# Side-chain replacements in a minibinder against an Artemisia annua RWP-RK protein

The target was an RWP-RK domain-containing protein from Artemisia annua, possibly a single domain of it.

Target sequence: MEYSKRTIKQYFHMPIKQAAKELNVGIATLTCNCRNVGIHRWPYRKLKSIQTLIDYLQVENGGAQPEKNKREILKELKEEKRQMEENPNIQLAITTRQFSQCHFKAMYEK

Starting minibinder: PEEEREIMDALAIRGSMLSEDEMYEFVRFLRERGINYPEDVARLSPLGLFNLFYEFRKAKAQQ

Predicted structure:
């Protein structure tokens, strides 16, 4: 069974192993299918990193300056998510990785 | 120099993707905005720190 890129894109929000299970195919089959339609890297972890930051910005009320740039940053993250869903082979933006560092370190370090 | 190093060390704890040269520029950018000591950096929320990175990059892009 071979799926279109449009169909496969609907499963990018989950790990590839789970997507294969939901599509009723083996992981090797889905991996080959992805390669055939131009998907060389499954984007789940990258999309999750972006979504984690989006979720943080939408609920964060804590900063001393919840800022003039918050709306712009949120807009840029949502656009990056859209671009990643369209082309899962791209890398996270440097700024997104930088923001993840700020967020991750603060949440998991003492 | 030593003051800048102390701020850079605090930034390293918070995580940064800047080169060493960019880090010195960023530290000076922070000092212009009243962030002069490591504890000032430690008090910033993740959004607050990233907003400063965001403004720094915008200022550099306008050069």
């Amino acid at each position: 069974m071979e799926y279109s890129k449009r169909t496969i894109k609907q499963y990018f929000h989950m790990p590839i192993k789970q997507a294969a299970k939901e599509l009723n195919v083996g992981i090797a089959t889905l991996t080959c299918n992805c390669r055939n339609v131009g998907i060389h890297r499954w984007p789940y972890r990258k999309l999750k990193s972006i979504q984690t930051l989006i979720d943080y910005l939408q609920v964060e009320n804590g900063g001393a300056q919840p800022e003039k740039n918050k709306r712009e940053i949120l807009k840029e993250l949502k656009e990056e998510k859209r671009q990643m869903e369209e082309n899962p082979n791209i890398q996270l933006a440097i700024t997104t990785r930088q923001f993840s560092q700020c967020h991750f370190k603060a949440m998991y370090e003492k | 120099p030593e003051e800048e190093r102390e701020i850079m060390d605090a930034l390293a704890i918070r995580g940064s993707m800047l080169s060493e040269d960019e880090m010195y520029e960023f530290v000076r950018f922070l000092r212009e905005r009243g962030i002069n000591y490591p504890e000032d950096v430690a008090r910033l929320s993740p959004l607050g720190l990233f907003n400063l990175f965001y403004e720094f990059r915008k200022a550099k892009a306008q050069q």

Every structure described here, and every gain, loss or lack of effect, was computed rather than measured.

## M17L/F50M

In the starting binder, loop residue M17 lay against target R97, Q98 and Q101, while F50, on helix 4, touched target I73, T95, Q98 and F99. Replacing both raised predicted affinity, and the variant became the baseline. L17 met target I94, R97 and Q98, and M50 reached Y56, F99 and H103. Flexible methionine may have suited this aromatic patch, although the two replacements could not be credited separately.

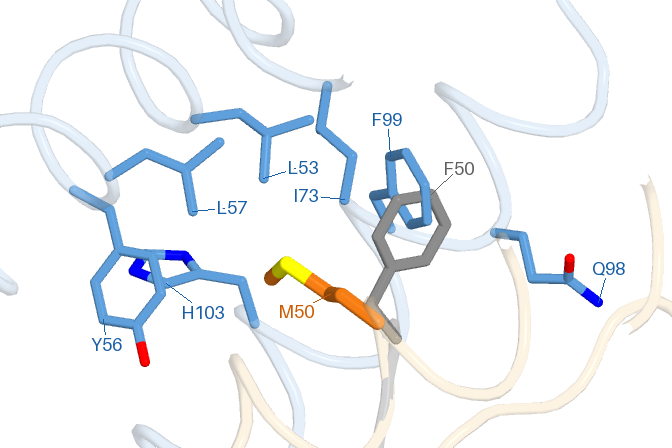
F50M near target Y56, I73, F99 and H103, with the old side chain in gray, the new one in orange and target residues in blue. The close-ups each come from a single predicted structure, whose polar contacts are dashed; the text counts only contacts that most of the models share.

## P46I

Binder P46, on helix 4, rested against target Y56 and A106. Isoleucine here was expected to hurt and was not kept. I46 touched target Y56, C102 and H103, while binder M50 lost Y56 and H103, suggesting that the branched side chain displaced a useful neighbor.

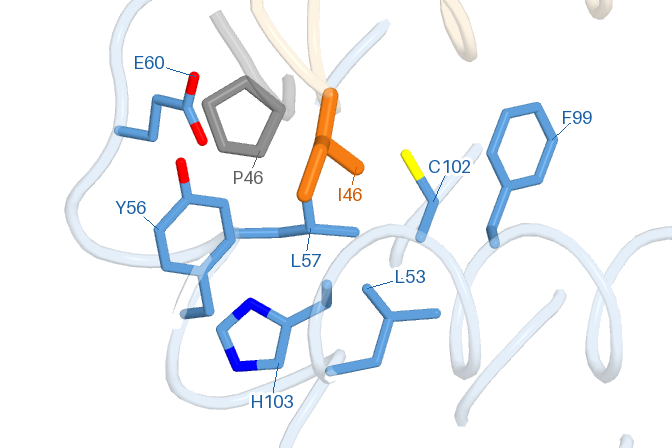
P46I near target Y56, C102 and H103.

## M50V

This replacement shortened binder M50, which contacted target Y56, F99 and H103. The variant underperformed in silico and could not be placed reliably on the target. Valine was probably too short to span the patch, and its branching is also less favorable in a helix.

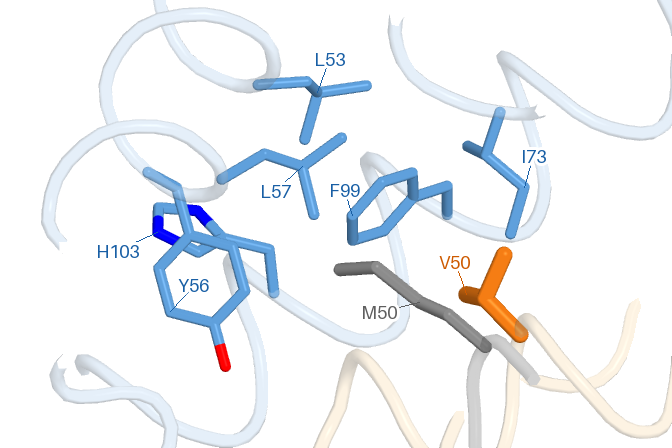
M50V near target Y56, F99 and H103.

## L17D/L47F

Binder L17 touched target I94, R97 and Q98. L47, on helix 4, contacted target L57, E60 and E67 and formed a backbone hydrogen bond with Y56. Predicted affinity fell sharply with the two replacements, and the binding geometry became uncertain. Either a charge in place of nonpolar packing or a bulky ring at 47 might have been responsible.

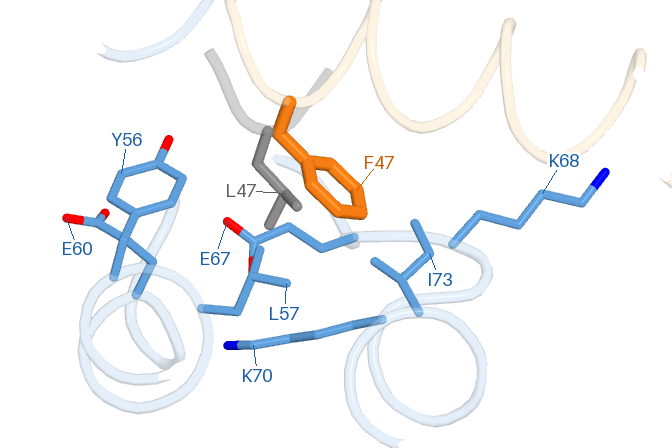
L47F near target Y56, L57, E60 and E67.

## N51E

Binder N51, on helix 4, hydrogen-bonded to target N69, including its backbone. Glutamate was inferior by the score. E51 still touched N69 but lost the hydrogen bonds, plausibly because a carboxylate, unlike an amide, cannot donate them.

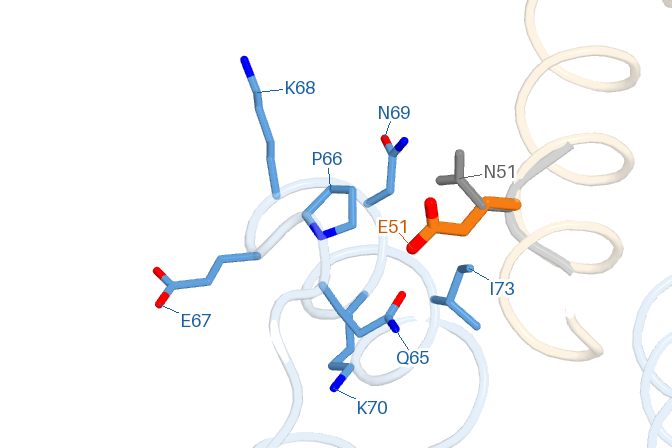
N51E near target E67, K68 and N69.

## M50V/F53Q

This variant altered two helix 4 residues: M50, against target Y56, F99 and H103, and F53, against target Q98 and C102. It underperformed the baseline severely in silico and yielded no dependable arrangement of the complex. The drop exceeded that of M50V alone, suggesting an additional cost from losing the ring at 53.

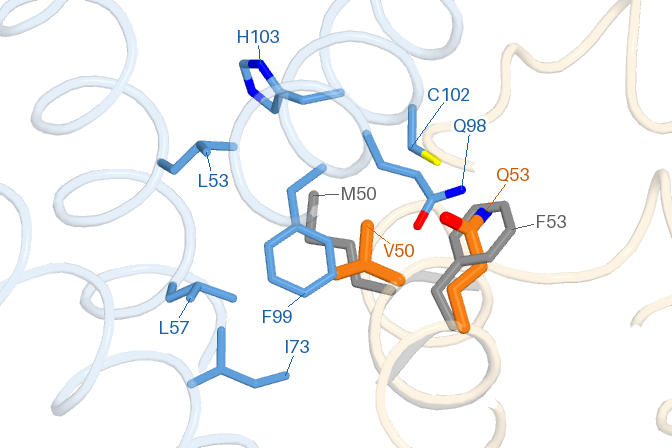
M50V/F53Q laid onto the baseline pose, near target Q98, F99, C102 and H103.

## I13A

Binder I13, on helix 1, only grazed target K105. With alanine, predicted affinity rose substantially, and the variant became the baseline. A13 was equally peripheral, but the backbones of binder G15 and L17 gained hydrogen bonds to target Q98, and L17 gained contact with Q101. Removing bulk may have allowed the adjacent loop to settle against the target.

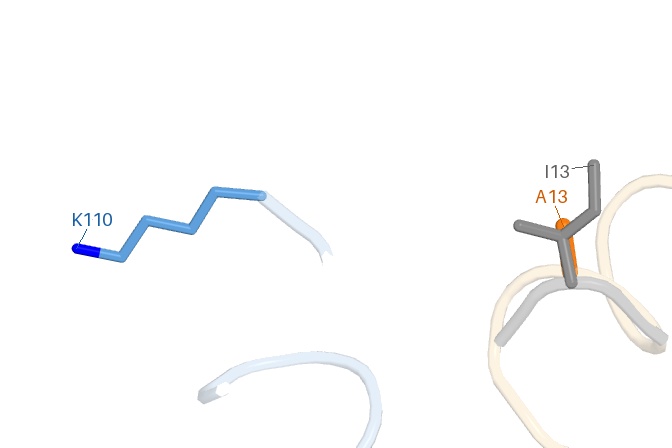
I13A with target K110.

## A12R/E22A/A42R

Binder A12, on helix 1, brushed target K105, whereas E22 on helix 2 and A42 on helix 3 had no persistent target partners. Together the replacements were expected to help, and all three were carried into the baseline. None of the new side chains engaged the target consistently, so the contacts did not explain the gain.

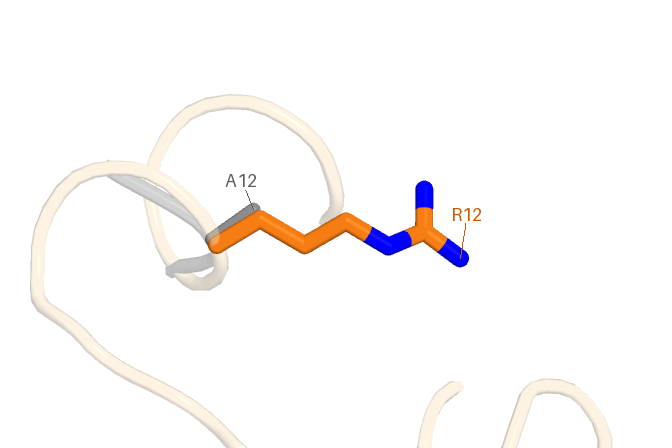
A12R, with no target residue close enough to draw.

## L17N

In the baseline, binder L17 lay along target R97, Q98 and Q101 and hydrogen-bonded to Q98 through its backbone. Asparagine proved far inferior by the score. N17 kept that bond but lost the packing, and binder G15 lost its own bond to Q98. Leucine's nonpolar surface probably held the loop against the hydrocarbon portions of these long polar side chains.

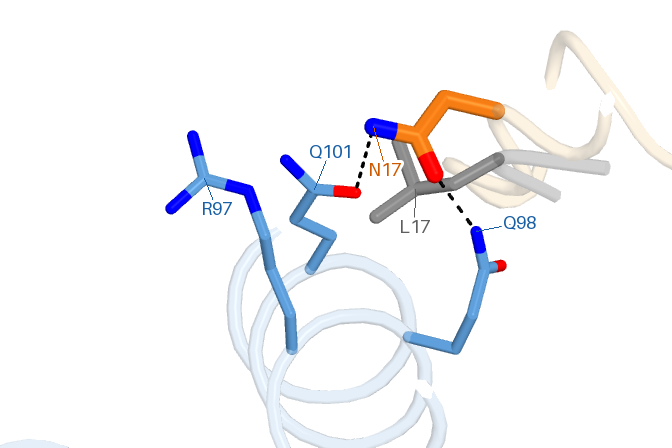
L17N near target R97, Q98 and Q101.

## K60R

Binder K60, on helix 4, made no lasting contact with the target. Arginine left predicted affinity essentially unchanged and was not adopted. It preserved the charge and likewise found no partner.

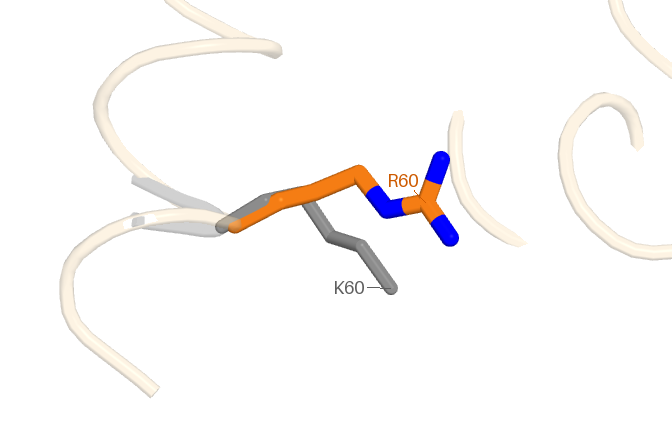
K60R, with no target residue close enough to draw.

## E4A/D9N/P38A

Binder E4 and D9, on helix 1, and P38, on helix 3, all lay outside the interface. The variant performed on a par with the baseline in silico and was set aside. The new residues also stayed clear of the target, consistent with the neutral result.

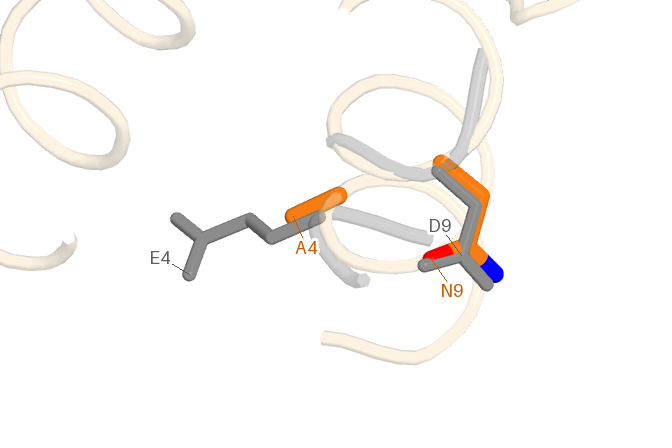
E4A and D9N, with no target residue close enough to draw.

## S16R/M50L/Y54L

Binder loop residue S16 skimmed target Q98, and M50 contacted Y56, F99 and H103. Y54, on helix 4, lay against target N69, E72 and I73 and hydrogen-bonded to E76. The combination was expected to hurt greatly, and its placement was unreliable. Leucine at 54 could not supply tyrosine's hydrogen bond, but the other replacements may also have contributed.

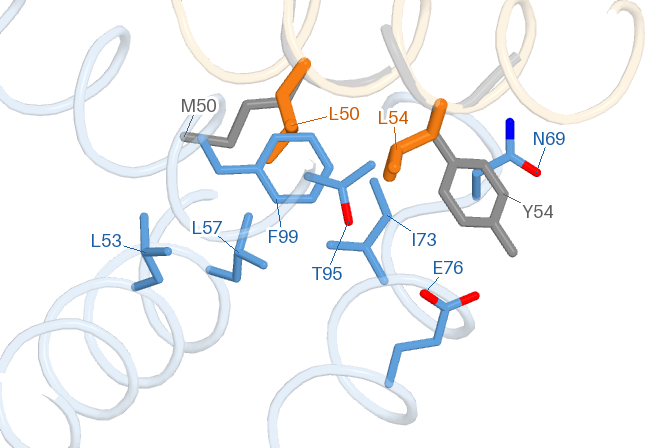
M50L and Y54L laid onto the baseline pose, near target N69, I73, E76 and F99.

## E3R

Binder E3, on helix 1, had no regular contact with the target. Reversing its charge was neutral by the score, and the baseline stood. R3 also remained outside the interface, where charge apparently mattered little.

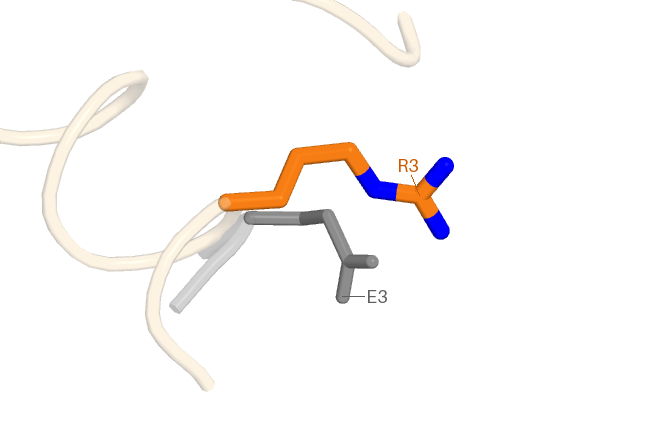
E3R, with no target residue close enough to draw.

## F53Q

Binder F53, which rested on target Q98 and C102, was here replaced alone. Predicted affinity fell steeply. Q53 made only marginal contact with target Q98 and F99. Binder G15 and L17 lost their backbone bonds to Q98, and Y54 lost its bond to E76. The ring therefore seemed to support both the loop and helix 4 in their positions on the target.

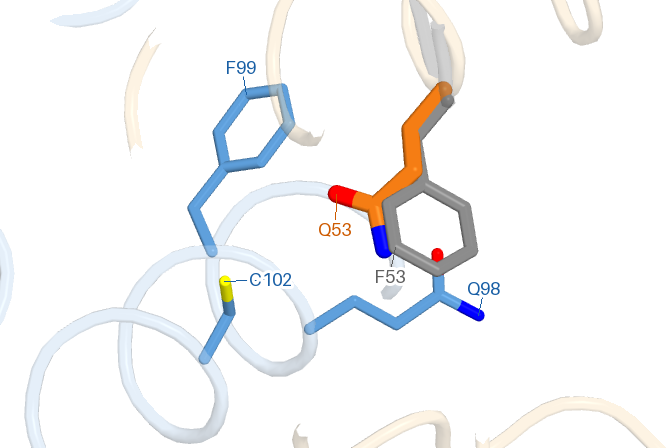
F53Q near target Q98, F99 and C102.

## M50F/F53Y

This variant restored the original phenylalanine at binder M50, which touched target Y56, F99 and H103, and added a hydroxyl to F53, which touched Q98 and C102. It was markedly inferior by the score. F50 contacted target I73, T95 and F99, Y53 retained only Q98, and binder G15 lost its bond to Q98. The return to phenylalanine, a poorly accommodated hydroxyl, or both could have caused the loss.

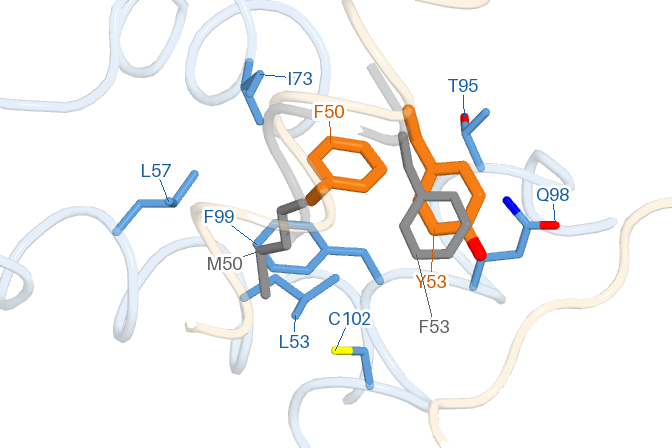
M50F/F53Y near target I73, T95, Q98, F99 and C102.

## L17M/L47K/E55R

Binder L17 lay along target R97, Q98 and Q101, and L47 touched E67. E55, on helix 4, formed a salt bridge with target K68 and a hydrogen bond with N69. The variant underperformed badly in silico, with no trustworthy binding geometry. Arginine at 55 might have been repelled by K68, although its effect was not isolated.

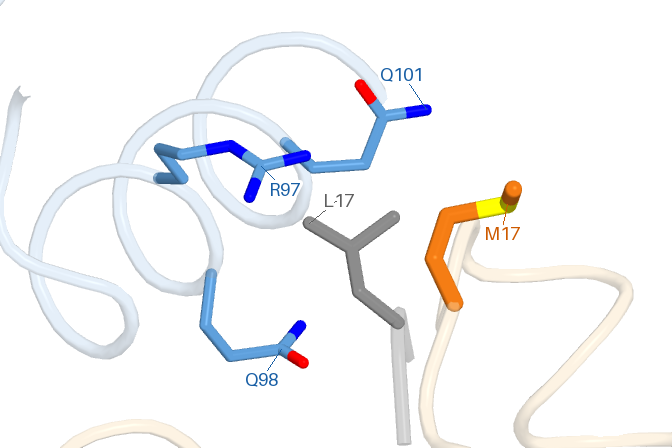
L17M laid onto the baseline pose, near target R97, Q98 and Q101.

## A13D/G15Y

Binder A13 lightly touched target K105, and the backbone of loop residue G15 hydrogen-bonded to Q98. The pair of replacements lowered predicted affinity considerably. D13 gained a backbone hydrogen bond with target K105, and Y15 met Q98 and C102. However, position 15 lost its bond to Q98, binder F53 lost C102, L17 lost Q101, and R57 lost its bond to T95. The tyrosine may have intruded on the space used by F53, so that new contacts came at the expense of established ones.

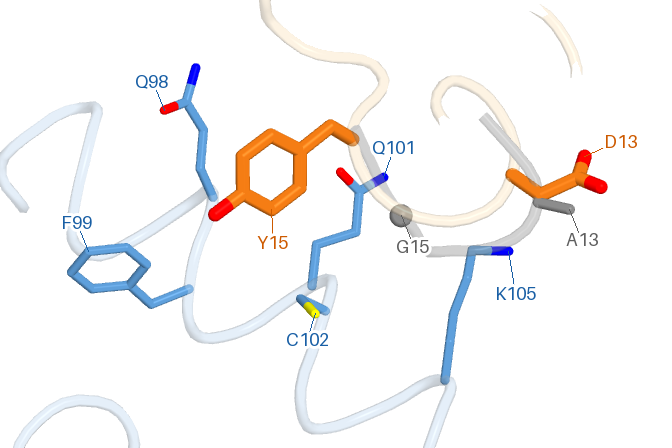
A13D/G15Y near target Q98, Q101, C102 and K105.

## L17F/Y54L

Binder L17 contacted target R97, Q98 and Q101, while Y54 touched N69, E72 and I73 and bonded to E76. These replacements were expected to hurt substantially, and the complex could not be modelled with confidence. Both variants containing Y54L thus fared poorly, which suggested a role for the tyrosine, but each included other changes.

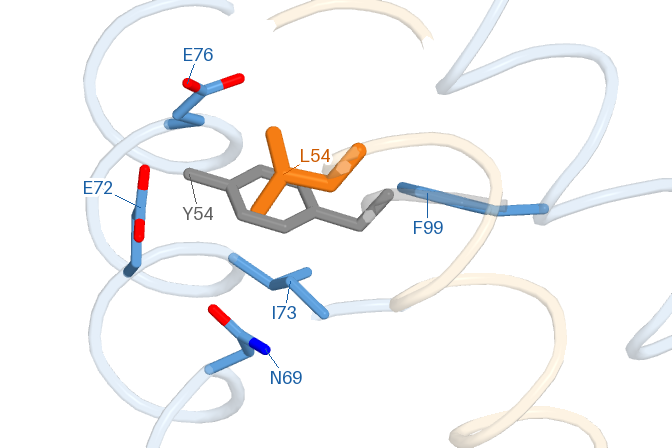
Y54L near target N69, E72, I73 and E76.

## The resulting design and the preferences of the target

The best design carried A12R/I13A/M17L/E22A/A42R/F50M. It was far superior to the starting binder by the score, and its interface was predicted with confidence.

Final sequence: PEEEREIMDALRARGSLLSEDAMYEFVRFLRERGINYPEDVRRLSPLGLMNLFYEFRKAKAQQ

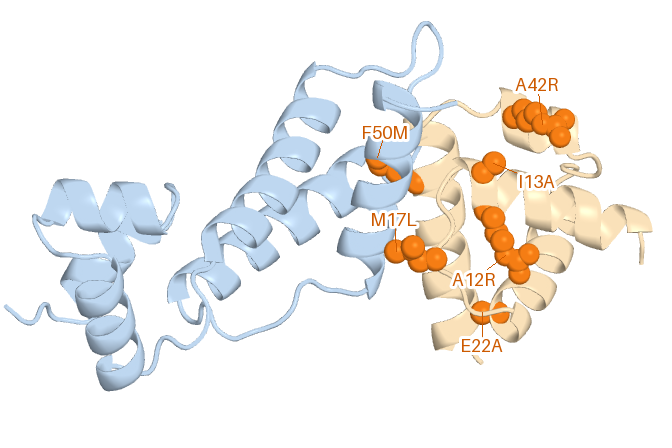
The final complex, with the target in pale blue, the binder in pale orange and side chains that differ from the start as orange spheres.

The predictions favored an interface carried by binder helix 4 and the loop at positions 15 to 17. At its center, they favored long, flexible methionine at 50 against target Y56, F99 and H103, and phenylalanine at 53 against Q98 and C102, with proline at 46 beside Y56. In the loop, they favored leucine at 17 and backbone hydrogen bonds from G15 and L17 to target Q98, apparently aided by a small residue at 13.

Along the polar part of the site, the amide of binder N51 was preferred opposite target N69. The best model also paired binder Y54 and R57 with target E76, and binder E55 with K68, although these were not tested individually. The sampled positions away from the interface were tolerant of change.

The computed results argued against valine at 50, glutamine at 53, asparagine at 17, glutamate at 51, and isoleucine at 13 or 46. Less certainly, because the evidence came from combined replacements, they disfavored bulk at 15, a hydroxyl at 53, loss of the tyrosine at 54 and a positive charge at 55.